The target is a lipase modulator from Roseateles, possibly a single domain of it: MDEATRLDVEKLFSLNEPAARVRKQRMLEASLPPDAAREFAALMSRYDHYQEAQFQQLPPGEAAHSRADAMAQFDRLRALRVQYFGALLAERLYGAEEAQQLKLLAQFPIDPRP

The starting binder is a nanobody, numbered sequentially rather than by an antibody scheme: QVQLVESGGGLVQAGGSLRLSCTASGRLSSKTAIAWFRQAPGKERDRVSAISWGRGYTWYHDSVKGRFTISRDNAKNTVYLQMNSLKPEDTAVYYCAAIEPRGGFWVLAEPYWGQGTQVTVSS

Predicted structure:
């Protein structure tokens, strides 16, 4: 499982309508062998729990006060991903995106934000 | 393109209640979070509560847990903040903000702010 799989899961969770999300999930699972469909359903559940945990522990709207603060929040996010997916799966799902985000964070302004 | 309009502020006695509304005039994605902030005179703007537009995950600052409830009505494109057991220290201008995460990471997101609504709690 990899970043493309994560993007499929995120696309499902971007649907506001619960019935549309369920319908799309069923279509994707029907295109898979039974074992792969079960793994995908399990991944959907882990992703939902991860998202709720992220919302509680790294809630939206928290300003980063410095580059060091932004890096600490990023490290906490990565730790949360490892907690919910394990190190190997988290690297496969998020590794490329995290490398890109790390480059952006290295350019983060050193002045505090309001 | 999203415009946010707050309403429901006013003057209320301590122990009273108010309900704030934040209505978006544009489409909100399921990844969007709507957050309430408040700013008292001479203070920095503080986060009060947040809700995810898609799944409805909620977050509350410890100072408001048990007293404030955030909710959403997707059909009306509106987020509510029910404020009960109000205290004088809740006096502030309350702002709603829309926040679109960057790859699931909120720190790189710039909030889109509403105009604010005054809440005054008298003792």
């Amino acid at each position: 499982m990899d970043e493309a799989t994560r993007l499929d899961v995120e696309k499902l969770f971007s649907l506001n309508e619960p019935a549309a999300r369920v319908r799309k999930q069923r279509m994707l699972e029907a295109s898979l062998p039974p074992d792969a469909a079960r793994e995908f359903a399990a991944l959907m559940s882990r992703y939902d729990h991860y998202q709720e945990a992220q919302f509680q522990q790294l809630p939206p709207g928290e300003a980063a006060h410095s580059r060091a603060d932004a890096m600490a929040q990023f490290d906490r996010l990565r730790a949360l991903r490892v907690q919910y997916f394990g190190a190997l799966l988290a690297e496969r799902l998020y590794g490329a995106e995290e490398a890109q985000q790390l480059k952006l964070l290295a350019q983060f302004p050193i002045d505090p934000r309001p | 393109q999203v415009q946010l309009v707050e309403s429901g502020g006013g003057l209320v006695q301590a122990g009273g209640s108010l309900r704030l509304s934040c209505t978006a005039s544009g489409r909100l994605s399921s990844k969007t979070a709507i957050a309430w902030f408040r700013q008292a005179p001479g203070k920095e703007r503080d986060r009060v509560s947040a809700i995810s537009w898609g799944r409805g995950y909620t977050w509350y600052h410890d100072s408001v847990k048990g007293r404030f409830t955030i909710s959403r009505d997707n059909a009306k494109n509106t987020v509510y903040l029910q404020m009960n057991s109000l205290k004088p220290e809740d006096t502030a201008v309350y702002y709603c903000a829309a926040i679109e995460p960057r790859g699931g990471f909120w720190v790189l997101a710039e909030p889109y702010w509403g105009q604010g609504t005054q809440v005054t709690v008298s003792s």

The site combines helices with a loop around target Pro60. The nanobody's CDR2 lies along target Gln51, Glu52 and Phe55, while CDR3 reaches from Pro60 to the helices bearing Phe74 and Leu105. All structures and effects here are computed predictions and may not reflect real binding. Each variant carries substitutions in the binder and is compared with the parent, the best design so far.

Does p.Ala50Pro with p.Ser52Ile gain affinity? No, predicted affinity falls. Both new side chains still meet target Phe55, but binder Ala33 and Trp106 lose touch with it. Extra bulk or a stiffer backbone may disturb the fit around that ring.

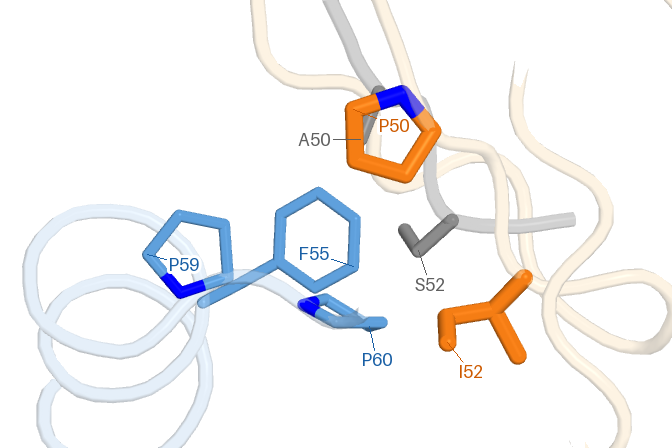
p.Ala50Pro and p.Ser52Ile beside target Phe55, Pro59 and Pro60, with old side chains gray, new ones orange and target residues blue. These views use one predicted model apiece and draw its polar contacts as dashes; the text goes by what most predictions agree on, which may be fewer bonds.

What's the binding verdict on p.Arg55Lys with p.Phe105Tyr? Indifferent: no real change is predicted. Lysine preserves the salt bridge to target Asp48, and tyrosine adds hydrogen bonds to the backbone of target Ala70 and Phe74. Binder Arg47 loses its salt bridge to target Glu62, possibly offsetting any gain.

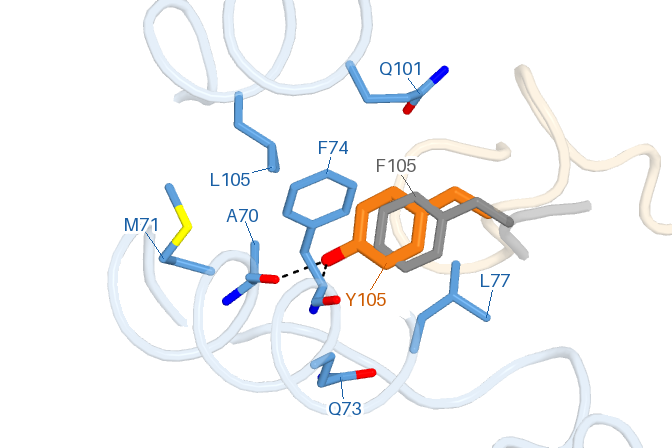
p.Phe105Tyr among target Ala70, Phe74, Leu77 and Leu105.

Is the variant with p.Ser30Leu and p.Arg102Ala an upgrade or a downgrade? Neither; it is a predicted sideways move. Leucine trades serine's hydrogen bonds for packing along target Ser14 to Asn16. Alanine keeps the hydrogen bond to target Gln101, which comes from the backbone and needs no arginine.

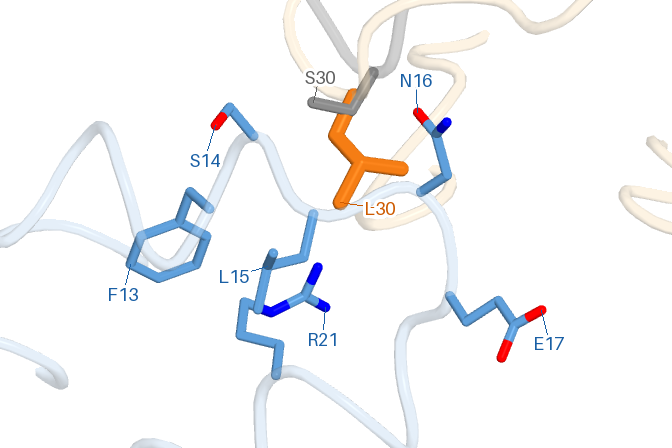
p.Ser30Leu near target Ser14, Leu15 and Asn16.

What is the expected effect of p.Trp59Leu, p.Trp106Met and p.Val107Ser? Neutral. Leucine still covers target Phe55 and Pro59, while methionine keeps Pro60 but lets go of Phe55. New hydrogen bonds to target Gly61, Glu62 and Gln73 may compensate for the smaller hydrophobic surface.

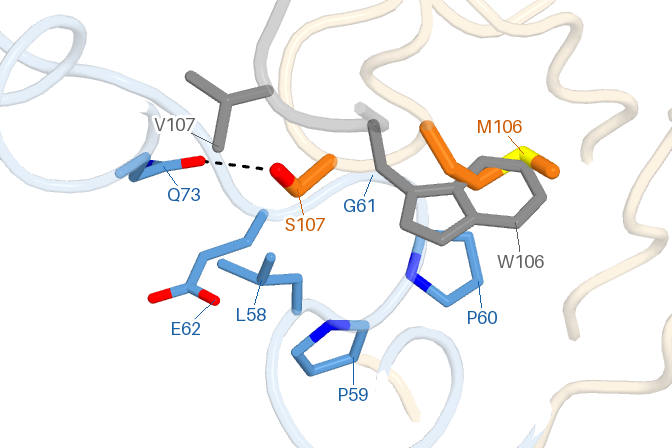
p.Val107Ser and p.Trp106Met near target Pro60, Gly61, Glu62 and Gln73, with the old binder laid onto the new pose.

How does p.Tyr57Trp with p.Gly104Arg compare with the parent? It probably matches it in predicted binding. Tryptophan retains tyrosine's packing on target Gln51, Glu52 and Phe55 without its hydrogen bonds to Asp48. The binder shifts, and the backbone at its position 104 bonds to target Gln101 instead of Gln54.

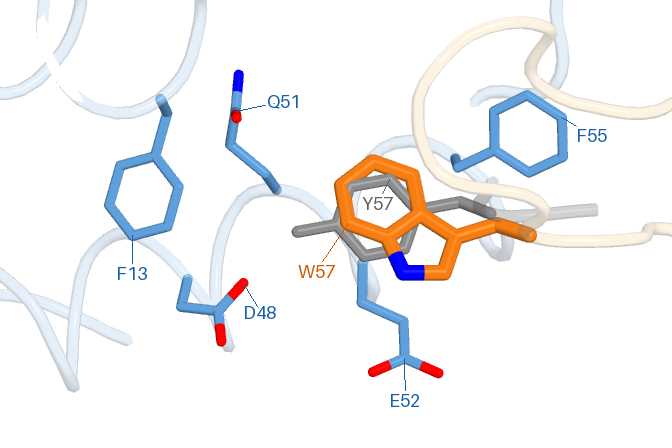
p.Tyr57Trp beside target Asp48, Gln51, Glu52 and Phe55.

Do p.Gly103Asn, p.Phe105Tyr and p.Val107Leu sacrifice binding strength? No, modelled strength is preserved. Asparagine loses glycine's backbone bond to target Arg81, tyrosine stays against Phe74 and Leu77, and the longer leucine also reaches Ala64. This stretch of CDR3 seems accommodating.

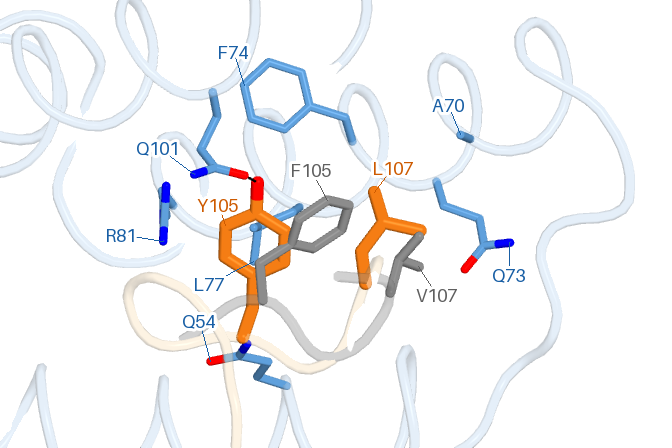
p.Phe105Tyr and p.Val107Leu near target Ala70, Gln73, Phe74 and Leu77.

Does p.Arg55Phe with p.Tyr57Ile gain affinity? No, computed affinity is about the same. Both positions give up their polar links to target Asp48. Phenylalanine spreads over target Glu10, Phe13, Ser14 and Gln51, and isoleucine keeps tyrosine's packing partners, so nonpolar contact can apparently stand in here.

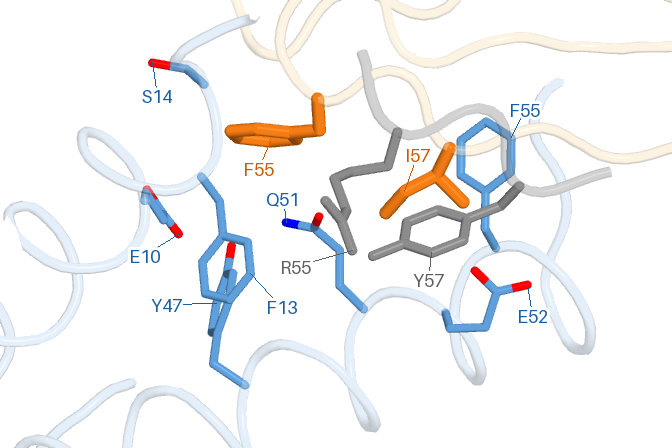
p.Tyr57Ile and p.Arg55Phe near target Phe13, Gln51, Glu52 and Phe55.

What's the verdict on p.Ala33Ile with p.Phe105Leu? Unfavorable: weaker binding is predicted. Isoleucine keeps alanine's contacts with target Phe55 and Pro60, but binder Trp106 comes off Phe55. Leucine leaves target Gln73 and Leu105 and meets Gln101. Crowding near target Phe55 is plausible, though neither substitution is tested alone.

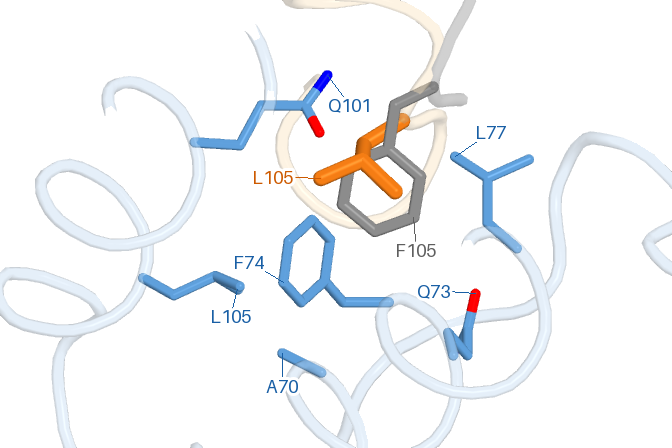
p.Phe105Leu among target Phe74, Leu77, Gln101 and Leu105.

Is p.Arg55Asn with p.Thr58Ile an upgrade or a downgrade? Neither, by prediction. Neutral asparagine gives up the salt bridge to target Asp48 but hydrogen-bonds to Arg21, which arginine probably repelled. Isoleucine leaves the backbone bond to target Gln56 intact.

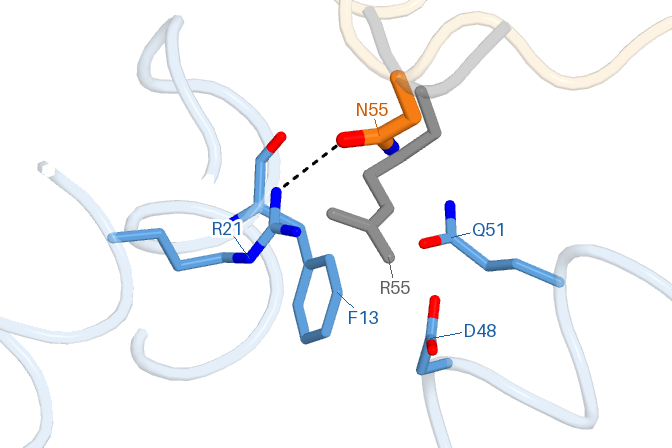
p.Arg55Asn near target Phe13, Arg21 and Asp48.

What is the expected effect of p.Tyr57Phe with p.Arg102Phe? Positive, and this variant becomes the parent. Binder Phe57 loses the hydroxyl that bonded to target Asp48 but keeps its ring against Gln51, Glu52 and Phe55. Binder Phe102 retains the backbone bond to target Gln101 and adds hydrophobic contact with Leu104, while binder Arg55 gains a hydrogen bond to target Gln51. The two substitutions share the credit.

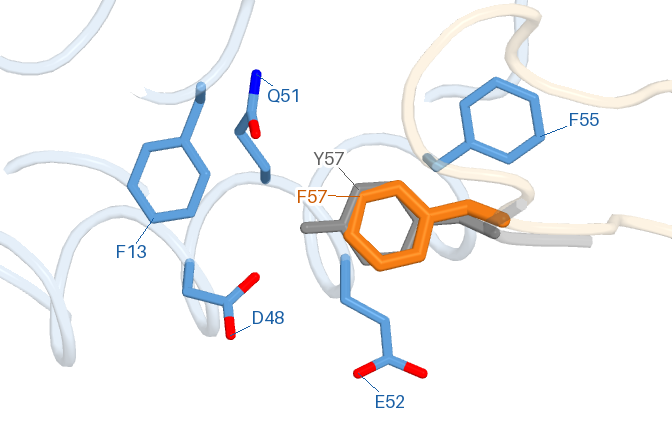
p.Tyr57Phe beside target Asp48, Gln51, Glu52 and Phe55.

How does the variant with p.Ser30Asp, p.Arg55Leu and p.Phe57Ile compare with this parent? It probably underperforms in predicted binding. Aspartate loses the hydrogen bond to target Ser14, leucine cannot bond to Asp48 or Gln51, and isoleucine keeps the ring's partners. The polar losses may add up, although arginine has been replaced before without cost.

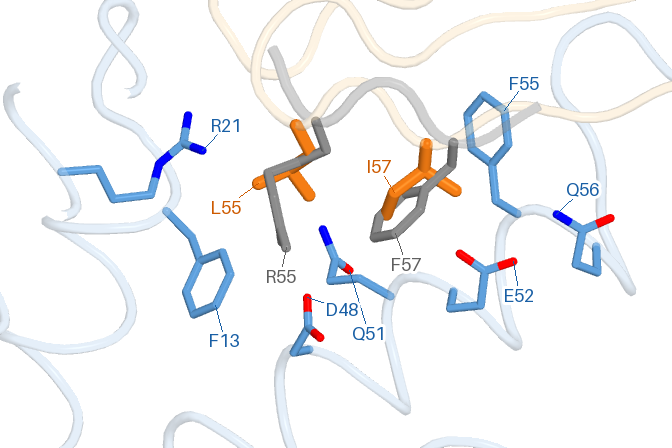
p.Phe57Ile and p.Arg55Leu near target Asp48, Gln51 and Phe55.

Do p.Gly103Leu, p.Phe105Ser and p.Val107Gly sacrifice strength? No, predicted strength holds. Serine and glycine abandon most of the packing around target Gln73, Phe74 and Leu77, while leucine settles against Glu97 and Gln101. The large ring at binder position 105 may matter less than its contacts suggest.

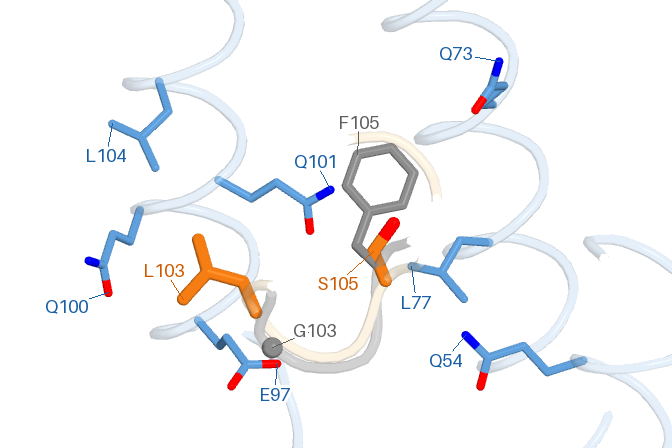
p.Phe105Ser and p.Gly103Leu near target Leu77, Glu97 and Gln101.

Do p.Gly54Ser, p.Phe102Asp and p.Gly103Leu gain affinity? No, modelled affinity is essentially unchanged. Serine only grazes target Ser14, and aspartate makes no lasting contact. Leucine rests against target Arg81, Glu97 and Gln101, perhaps making up for the ring lost from Leu104.

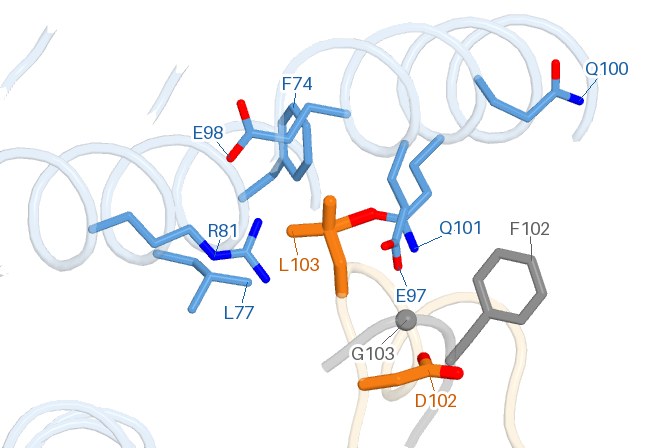
p.Gly103Leu and p.Phe102Asp near target Arg81, Glu97 and Gln101.

What's the verdict on p.Arg55Tyr with p.Trp59Thr? Unfavorable: binding is expected to weaken. Tyrosine lies against target Phe13 and Arg21 but drops the bonds to Asp48 and Gln51. Threonine keeps only target Phe55, losing Gln56 and Pro59. The earlier leucine still reached Pro59, so threonine may be too small.

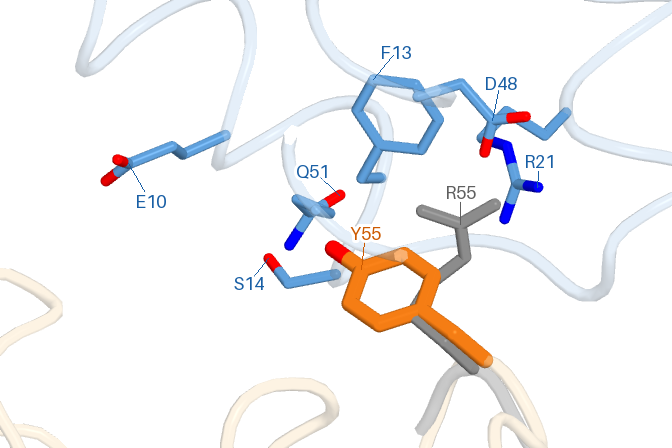
p.Arg55Tyr near target Phe13, Arg21, Asp48 and Gln51.

Is the variant with p.Gly54Ser, p.Phe105Ser and p.Pro111Tyr an upgrade or a downgrade? A predicted upgrade, and it becomes the parent. Both serines touch the target only lightly, and binder Val107 now reaches target Phe74. Tyrosine, replacing a proline with no stable contact, lies against target Gly61, Arg113 and Pro114; binder Trp113 joins it at Pro114. Each serine has appeared in a neutral variant, so the broad tyrosine ring is the likeliest contributor, though it is not isolated.

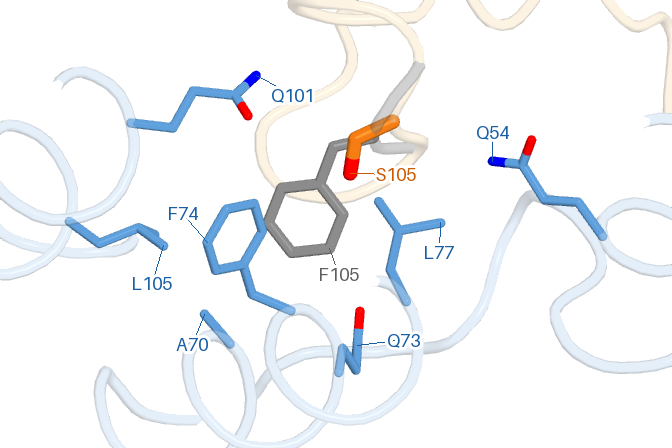
p.Phe105Ser near target Gln54, Phe74, Leu77 and Gln101.

What is the expected effect of p.Ser52Ala, p.Ile99Lys and p.Leu108Ile? Negative, and strongly so. Alanine and isoleucine keep their respective contacts with target Phe55 and Leu105. Lysine, however, leaves target Pro60, as does binder Ala50. Putting a charge where a hydrophobic side chain met the proline ring probably explains much of the loss.

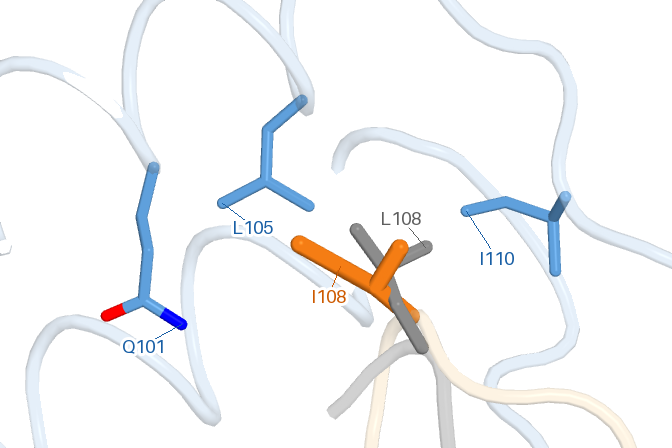
p.Leu108Ile beside target Gln101, Leu105 and Ile110.

How does p.Phe57Trp with p.Tyr111Glu compare with the parent? It probably underperforms in predicted binding. Tryptophan keeps the same partners, but glutamate loses tyrosine's hold on target Gly61, Arg113 and Pro114. It forms no steady salt bridge with Arg113, suggesting that this patch prefers a ring to an opposite charge.

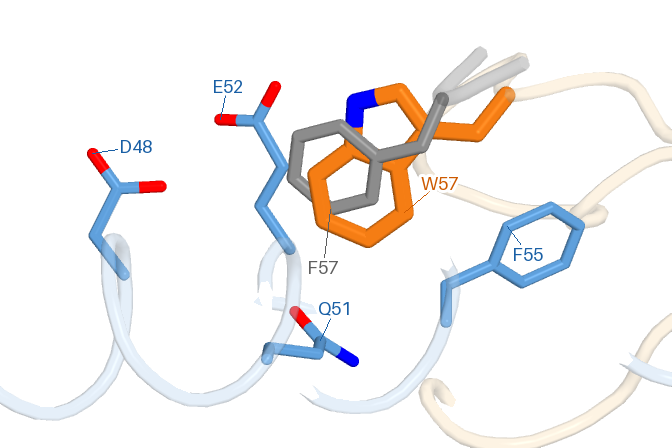
p.Phe57Trp beside target Gln51, Glu52 and Phe55.

Do p.Ser30Gly, p.Phe57Ile and p.Glu110Asp sacrifice strength? No, computed strength is preserved. Glycine loosens the contact with target Ser14, which binder Ser54 picks up. Isoleucine again covers target Gln51, Glu52 and Phe55, and neither acid at binder position 110 holds on to the target.

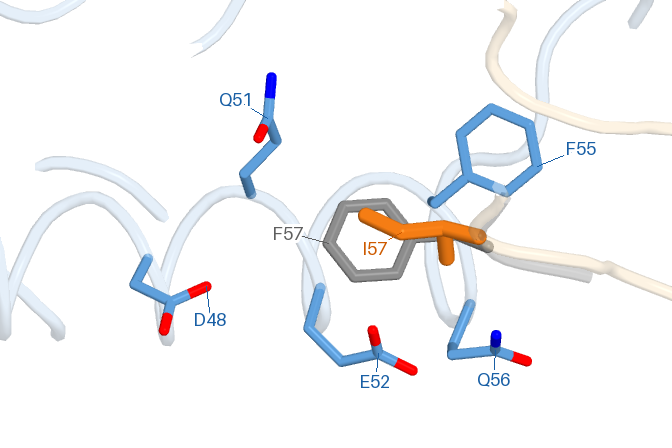
p.Phe57Ile beside target Gln51, Glu52 and Phe55.

Does p.Phe57Trp with p.Ile99Val gain affinity? No, predicted affinity drops. Both residues keep their partners, but binder Arg47, Arg55 and Gly103 lose hydrogen bonds to target Pro60, Gln51 and Gln101, respectively. The shorter valine may fit Pro60 less well, or tryptophan may suit this parent poorly; the contacts do not settle it.

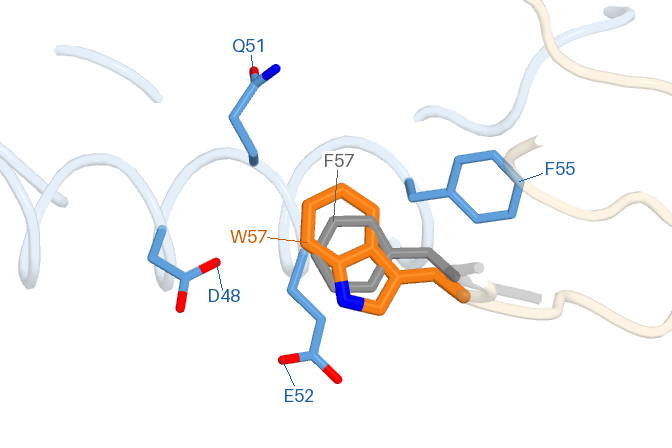
p.Phe57Trp near target Asp48, Gln51, Glu52 and Phe55.

The best design carries p.Gly54Ser, p.Tyr57Phe, p.Arg102Phe, p.Phe105Ser and p.Pro111Tyr. It is predicted to bind far better than the start, with a confidently modelled interface: QVQLVESGGGLVQAGGSLRLSCTASGRLSSKTAIAWFRQAPGKERDRVSAISWSRGFTWYHDSVKGRFTISRDNAKNTVYLQMNSLKPEDTAVYYCAAIEPFGGSWVLAEYYWGQGTQVTVSS

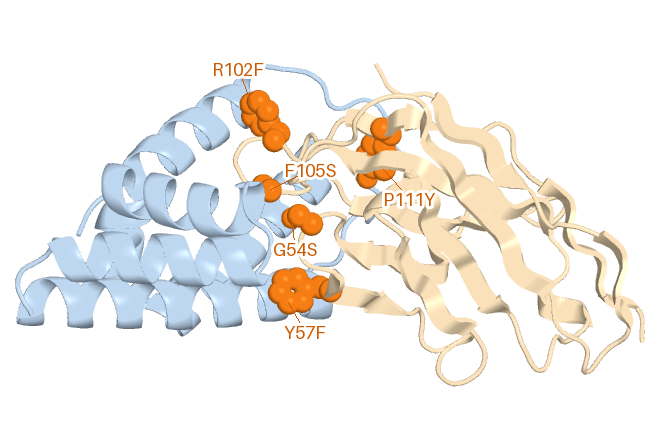
The final complex, with the target pale blue, the binder pale orange and side chains that differ from the start as orange spheres.

What does this target want from a binder? The predictions favor a close, largely hydrophobic fit around target Phe55 and Pro60. On the binder, that means small residues at 33, 50 and 52, isoleucine at 99, and sizeable nonpolar side chains at 57, 59 and 106. Binder Arg47 bonds to the backbone of the same target loop. Both improved variants add a ring further out: binder Phe102 against target Leu104, and binder Tyr111 against target Gly61, Arg113 and Pro114.

Binder positions 30, 103, 105 and 107 appear more permissive, and Arg55, which pairs with target Asp48, is replaceable in some combinations. The predictions argue against added bulk at binder positions 33, 50 and 52, a short polar residue at 59, and charge at 99 or 111. Because substitutions always come in groups, each of these preferences remains an inference.